The target is a DUF86 domain-containing protein from Myxococcota.

Target sequence: MVDSHLVEQRLASIRDRLARIDATLPPDRRAFLADRTIQEVVAFNLFLAFQEALDLAAHLIADAGWELPTTAREHFEVLERHAVLSPHVARSMAGCAGLRNLIAHTYGSVDLARLHDELPLGRDALLAFSAEIAAASGPTR

Starting minibinder sequence: MSEELRQFYKSPENIREFLARMSKLHGDDPEAILSSAKAVIEILFPGDSPEDKAGSKQFSDIAQETADALRQ

The two are predicted to dock like this:
């Protein structure tokens, strides 16, 4: 049985991370590239938001007794197969697994211009994931 | 929110497919359809910009249409 309070709590955490990125992100690329503190806050919060989404996906799959995923990508594919996620959102989240791994492995060598340019895609995937999980989980009362 | 995701959730066909999926998931409950739409709107179309208002209204209208059909 899915615990709607757990889901709500996890989704709120993802939204808090994305809000922190939004509050920190400067309006232009040059300002982002010039400030290491901004770069670290954005990268770290994006990584943690994706990790929260992955952990939530894992909890939902386990609670439902569905196919046990072996990769980050597979978590979102299982949710798609069981109608929790649309194909578009599942593909977007699976694509973000590579970005999360890049941040985790190469924190000092991340292509920061690429991070800035690709941030909207990652942010949008996390928002769409959150919306569809919230819809699939039902009311939070 | 990127323009690609906004356009995906602004397509009437995609909205209807999403709501049909939610209907099946929630046992054809009309109130669950309205709750599903509210969840999407609150997260994806939360602002007062013309684009958010248009997306919110379109999603709401199709959700009401879907819920009404389930009640019949």
């Amino acid at each position: 049985m899915v615990d709607s309070h757990l889901v709500e709590q996890r989704l709120a955490s993802i939204r808090d991370r994305l809000a922190r990125i939004d509050a920190t992100l400067p309006p232009d690329r040059r300002a982002f590239l010039a400030d290491r503190t901004i770069q670290e806050v954005v990268a770290f919060n994006l990584f943690l938001a994706f990790q929260e989404a992955l952990d939530l996906a894992a909890h939902l799959i386990a609670d439902a007794g569905w196919e046990l995923p072996t990769t980050a990508r597979e978590h979102f594919e299982v949710l798609e197969r069981h109608a929790v996620l649309s194909p578009h959102v599942a593909r977007s989240m699976a694509g973000c697994a590579g970005l999360r791994n890049l941040i985790a492995h190469t924190y000092g060598s991340v292509d920061l211009a690429r991070l800035h340019d690709e941030l909207p895609l990652g942010r949008d995937a996390l928002l769409a994931f959150s919306a569809e999980i919230a819809a699939a989980s039902g009311p939070t009362r | 929110m990127s323009e690609e995701l906004r356009q995906f959730y602004k397509s009437p066909e995609n909205i209807r497919e999403f709501l049909a999926r939610m209907s099946k998931l929630h046992g054809d409950d009309p109130e669950a359809i309205l709750s599903s739409a509210k969840a999407v709107i609150e997260i994806l179309f939360p602002g007062d910009s013309p684009e958010d208002k248009a997306g919110s209204k379109q999603f709401s209208d199709i959700a009401q249409e879907t819920a009404d059909a389930l009640r019949q």

All structures here are computed, and the effect of each change is inferred from the modelled interface rather than measured.

## Candidate 1: M1I and R21M

Changing the binder's M1 and R21 to isoleucine and methionine is predicted to impair binding severely. The model cannot place this candidate reliably. In the parent sequence, M1 only grazes the target's D124, whereas R21, on helix 2, hydrogen-bonds to the backbone of target loop residues A83 and V84 and forms a salt bridge with E132. Methionine's side chain can do neither, which makes R21M the likelier cause.

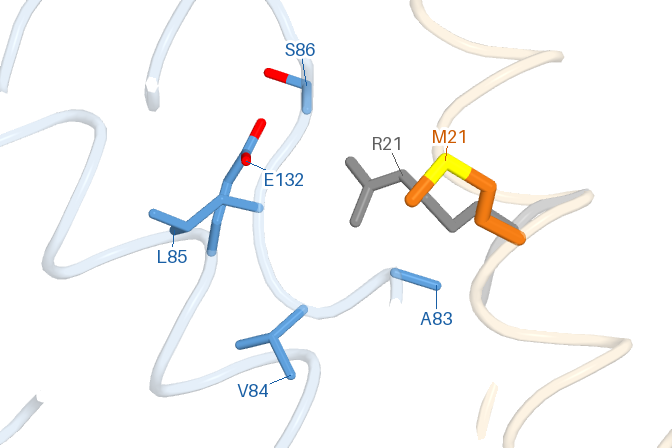
R21M laid onto the parent's pose near target A83, V84 and E132, with the old side chain gray, the new one orange and target residues blue. Here and below, any dashes link polar atoms that lie close in one sampled model; the text counts only contacts that most of the models share.

## Candidate 2: F8N and H26Y

F8N with H26Y is expected to hurt badly. In the parent, F8 on helix 1 rests against the target's H88, and H26 on helix 2 hydrogen-bonds to the backbone of target A135 while touching A136. Asparagine removes an aromatic surface, and tyrosine may be too long to keep that bond, but there is no dependable pose to check.

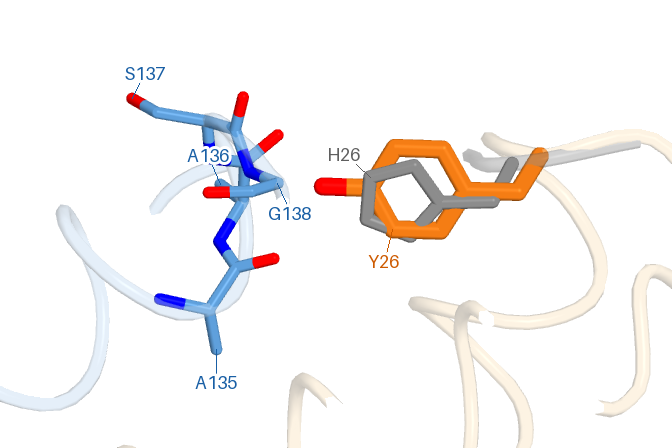
H26Y superimposed on the parent's pose, beside target A135 and A136.

## Candidate 3: F18Y and I43L

The pair F18Y and I43L is predicted to be strongly deleterious. The parent's F18, on helix 2, lies against target E132 and A135, and I43, on helix 3, covers target L127, S130 and A131. The candidate has no convincing bound arrangement. That an added hydroxyl and a shifted branch cost so much may indicate a tight fit at either site.

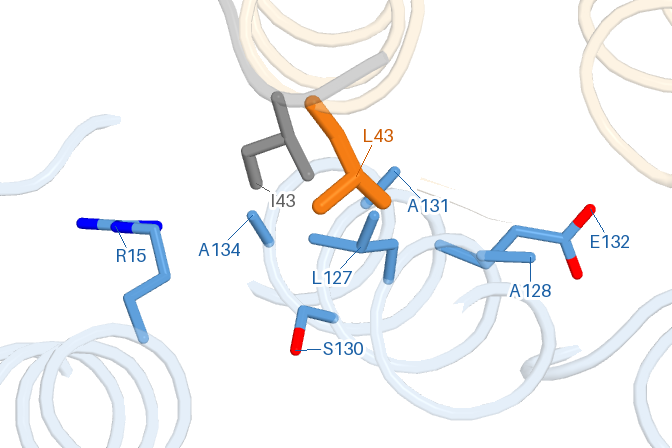
I43L placed on the parent's pose, near target L127, S130 and A131.

## Candidate 4: F8I and I43V

With F8I and I43V, the binder underperforms in silico by a wide margin. I8 still meets target H88, while the shorter V43 keeps target L127 and A131 but loses S130. Binder H26 gains a hydrogen bond to the target's A136 backbone. Both new side chains are smaller, so thinner hydrophobic packing is a plausible explanation.

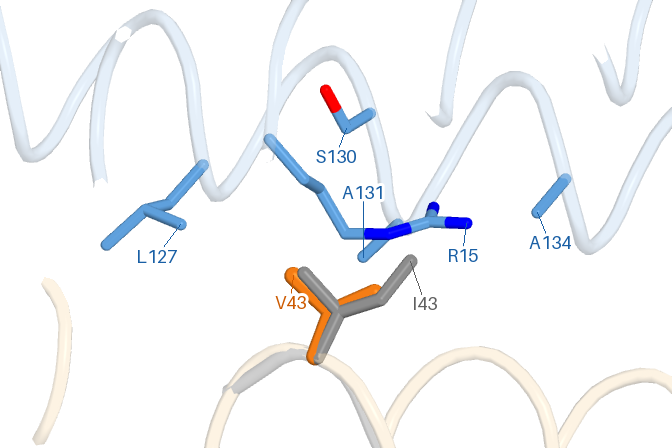
I43V with target L127, S130 and A131.

## Candidate 5: R21Q and A39Y

Combining R21Q with A39Y is expected to hurt greatly, and the binder's placement becomes uncertain. Glutamine lacks the charge for the salt bridge to target E132. A39, on helix 3, sits against the target's A134 and A135, and such close alanine-to-alanine packing probably leaves little room for a tyrosine ring. Either change could be responsible.

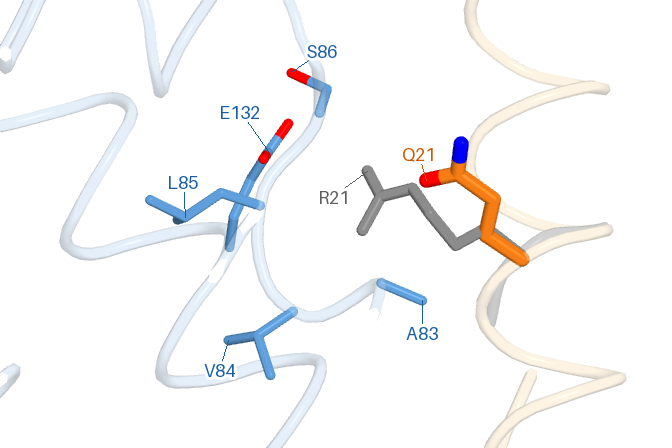
R21Q overlaid on the parent's pose, with target A83, V84, S86 and E132.

## Candidate 6: L5Y and I43W

L5Y together with I43W is predicted to impair binding. On helix 1, Y5 keeps the leucine's contacts with target D124 and A128, adds H88, V89 and A125, and hydrogen-bonds to S92. W43 extends to target L11 and R15. Elsewhere, binder F18 loses target E132 and binder L44 loses target A131. The larger rings reach farther, but may disturb the seating of their neighbours.

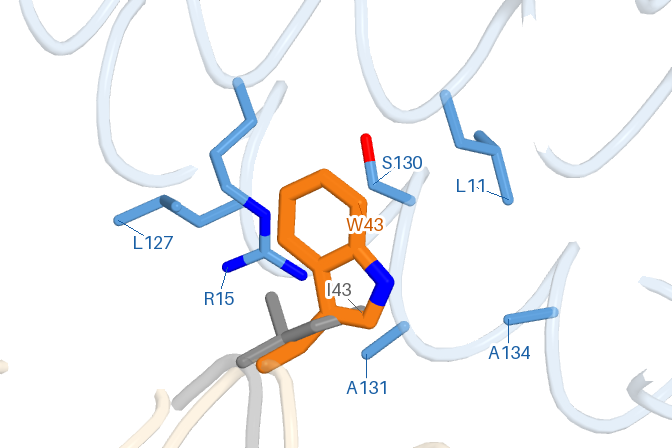
I43W among target L11, R15, L127, S130 and A131.

## Candidate 7: L25V and L44I

The changes L25V and L44I are predicted to be beneficial. On helix 2, V25 retains target A136 and adds A83; on helix 3, I44 retains target A131 but gives up L127. Binder M22 now reaches target A136, while F18 loses target E132. These compact, branched side chains may settle better against an alanine-rich surface, though their contributions cannot be separated. This becomes the parent sequence.

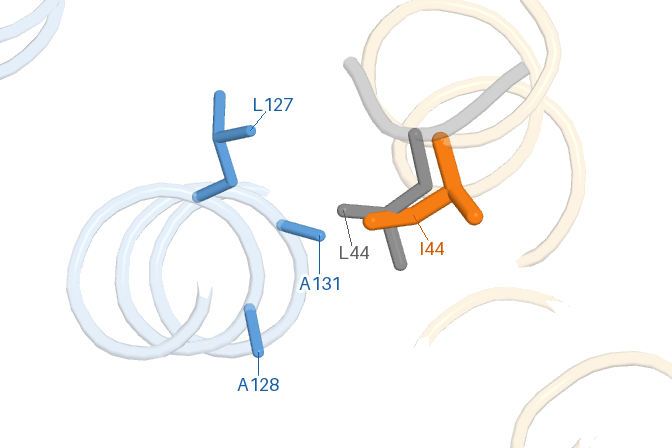
L44I near target L127, A128 and A131.

## Candidate 8: S35Q and K38H

S35Q and K38H, both on helix 3, are predicted to be neutral. Q35 touches the target's loop residue P139 as serine did, and neither K38 nor H38 engages the target consistently. Binder L5 picks up target L127, with no evident benefit. This edge of the interface appears tolerant, and the parent is kept.

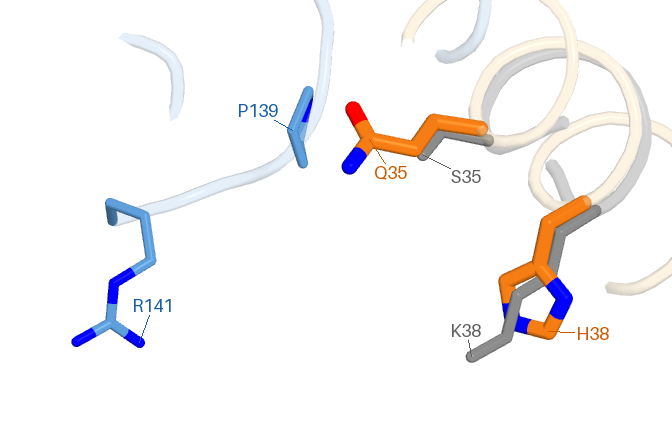
S35Q and K38H with target P139 and R141.

## Candidate 9: F18W and E42G

Introducing F18W and E42G is predicted to weaken binding drastically. No reliable complex emerges. Tryptophan may be too bulky where F18 meets target A135. Binder E42 has no lasting target contact, but glycine could destabilize helix 3, which carries the interface residues A39, I43 and I44.

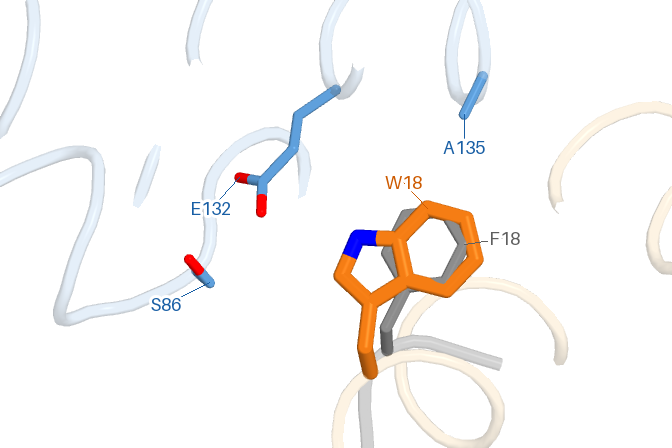
F18W with target S86, E132 and A135.

## Candidate 10: F8Q and R21N

A binder carrying F8Q and R21N underperforms in silico. Q8 stays against target H88 and adds a hydrogen bond to it, and binder F18 regains target E132. N21, however, only brushes target A83, losing arginine's backbone hydrogen bond there, its contact with S86 and its salt bridge to E132. The loss of reach and charge probably matters, although the missing ring at position 8 may also contribute.

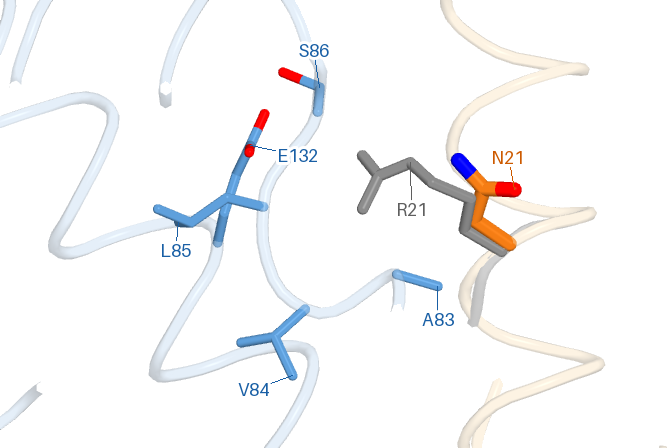
R21N near target A83, S86 and E132.

## Candidate 11: F8L and Y9I

F8L plus Y9I, on helix 1, is expected to do substantial harm. The model finds no trustworthy pose. In the parent, F8 meets target H88, and Y9 lies on target A128 while hydrogen-bonding to E132. The aliphatic replacements remove both flat rings and the hydroxyl, which may loosen this helix's hold.

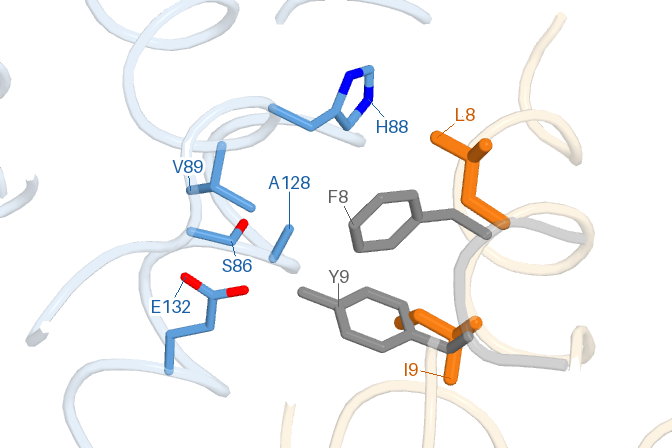
F8L and Y9I with target H88, A128 and E132.

## Candidate 12: Y9W and A39L

For Y9W with A39L, the prediction is strongly deleterious. The bound position is again unresolved. Tryptophan stays aromatic but lacks tyrosine's hydroxyl for target E132, and leucine adds bulk against target A134 and A135. Crowding at position 39 would fit candidate 5 too, though neither candidate tests it alone.

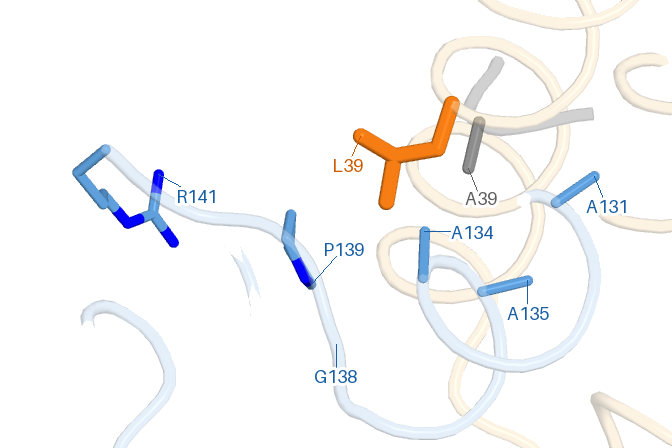
A39L beside target A131, A134 and A135.

## Candidate 13: M1E and F18N

M1E and F18N together are expected to hurt. M1, in the N-terminal loop, touches target L127 in the current parent, but E1 has no stable partner, perhaps being repelled by target D124. N18 loses target A135 and only skims E132. Binder S2 loses its backbone hydrogen bond to D124, and A39 loses A135. New contacts from binder L5, R21 and V40 apparently do not compensate.

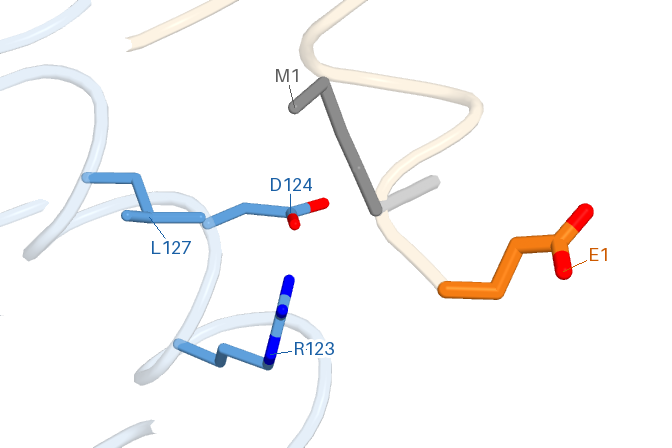
M1E near target R123, D124 and L127.

## Candidate 14: F8Y and E51S

F8Y combined with E51S is predicted to improve binding. Y8 keeps an aromatic ring against target H88, and binder L5 gains target L127. Position 51, on helix 4, has no persistent target contact as either glutamate or serine. The contacts do not clearly explain the gain, since the L5 contact also appeared in candidate 8 without benefit. Both changes enter the parent sequence.

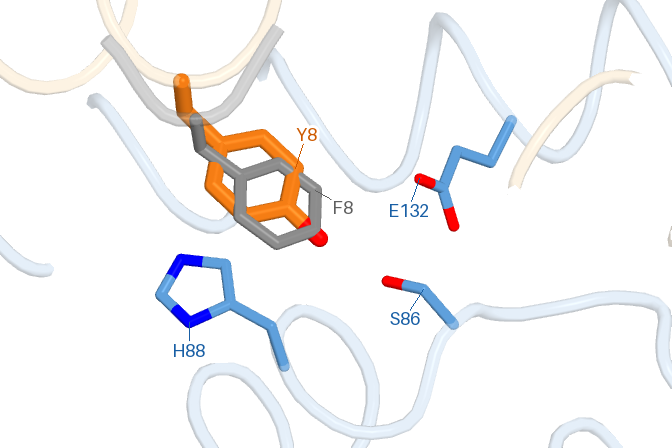
F8Y with target S86, H88 and E132.

## Candidate 15: Y8F and L19N

With the reversion Y8F and the new change L19N, the binder outperforms its parent in silico. F8 still rests on target H88, and position 19, on helix 2, stays off the interface. Nearby, binder R21 gains target L85 and binder K24 gains target A83, so helix 2 may sit slightly differently against that loop. The tyrosine hydroxyl appears dispensable. This candidate is the new parent.

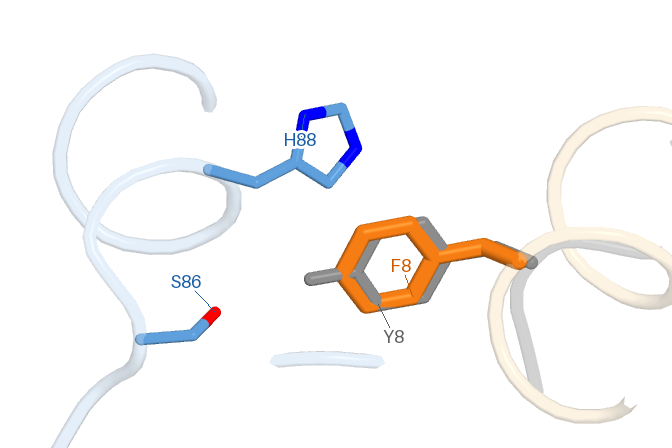
Y8F beside target S86 and H88.

## Candidate 16: V25P and I43R

V25P paired with I43R is predicted to impair binding heavily, leaving no credible pose. Proline could distort helix 2 where V25 meets target A83 and A136. Arginine replaces I43's hydrophobic contact with target S130 and A131 with a long, charged side chain, possibly repelled by the target's R15.

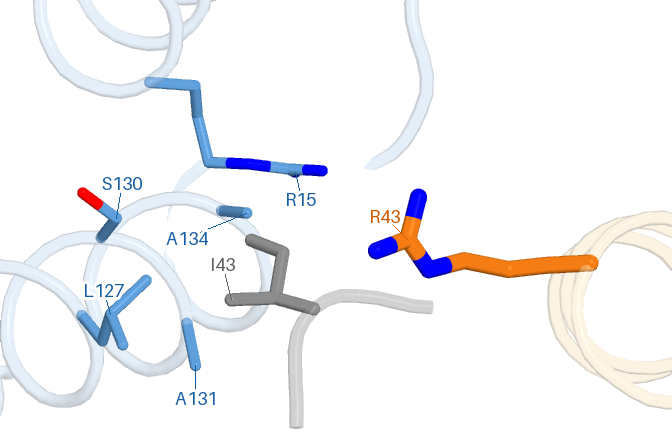
I43R mapped onto the parent's pose, with target R15, L127, S130 and A131.

## The resulting design

Candidate 15 is the best design overall, and its predicted interface is confident and far better than the starting one. It carries L19N, L25V, L44I and E51S.

Final sequence: MSEELRQFYKSPENIREFNARMSKVHGDDPEAILSSAKAVIEIIFPGDSPSDKAGSKQFSDIAQETADALRQ

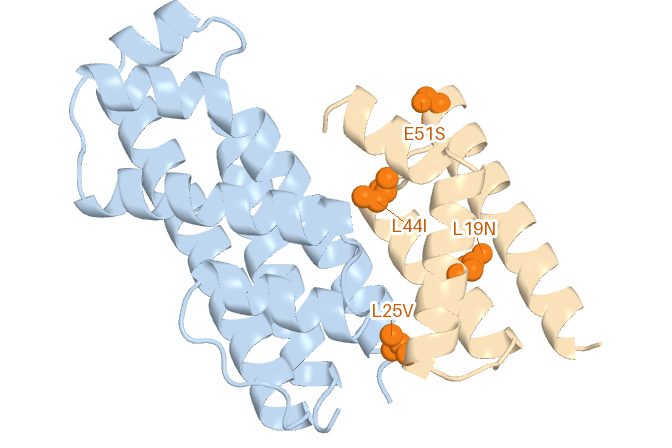
The whole final complex, with the target pale blue, the binder pale orange and side chains that differ from the start as orange spheres.

## What the predictions favor

The predictions favor close, mostly hydrophobic packing along the target's alanine-rich helix from D124 to A136, supported by polar anchors. Because changes came in pairs, preferences at single positions remain inferences.

On binder helix 2, position 21 appears to need arginine, which spans the backbone of target A83 and V84 and the carboxylate of E132. Phenylalanine at 18, methionine at 22 and valine at 25 cover target A135 and A136, and H26 hydrogen-bonds to the A135 backbone. From helix 3, S36 bonds to that backbone too, a small alanine at 39 fits against target A134 and A135, and isoleucines at 43 and 44 suit A131.

Near the binder's N terminus, S2 hydrogen-bonds to target D124, while M1 and L5 cover L127. The predictions favor phenylalanine or tyrosine at 8 against target H88, and tyrosine at 9 for its hydrogen bond to E132.

They disfavor removing R21's charge, losing the ring at 8, enlarging A39, replacing Y9, F18 or I43 even with similar residues, and putting glycine or proline into the contacting helices. Positions 35 and 38 seem tolerant, and the gains that accompany changes at 19 and 51 suggest that residues off the interface also deserve attention.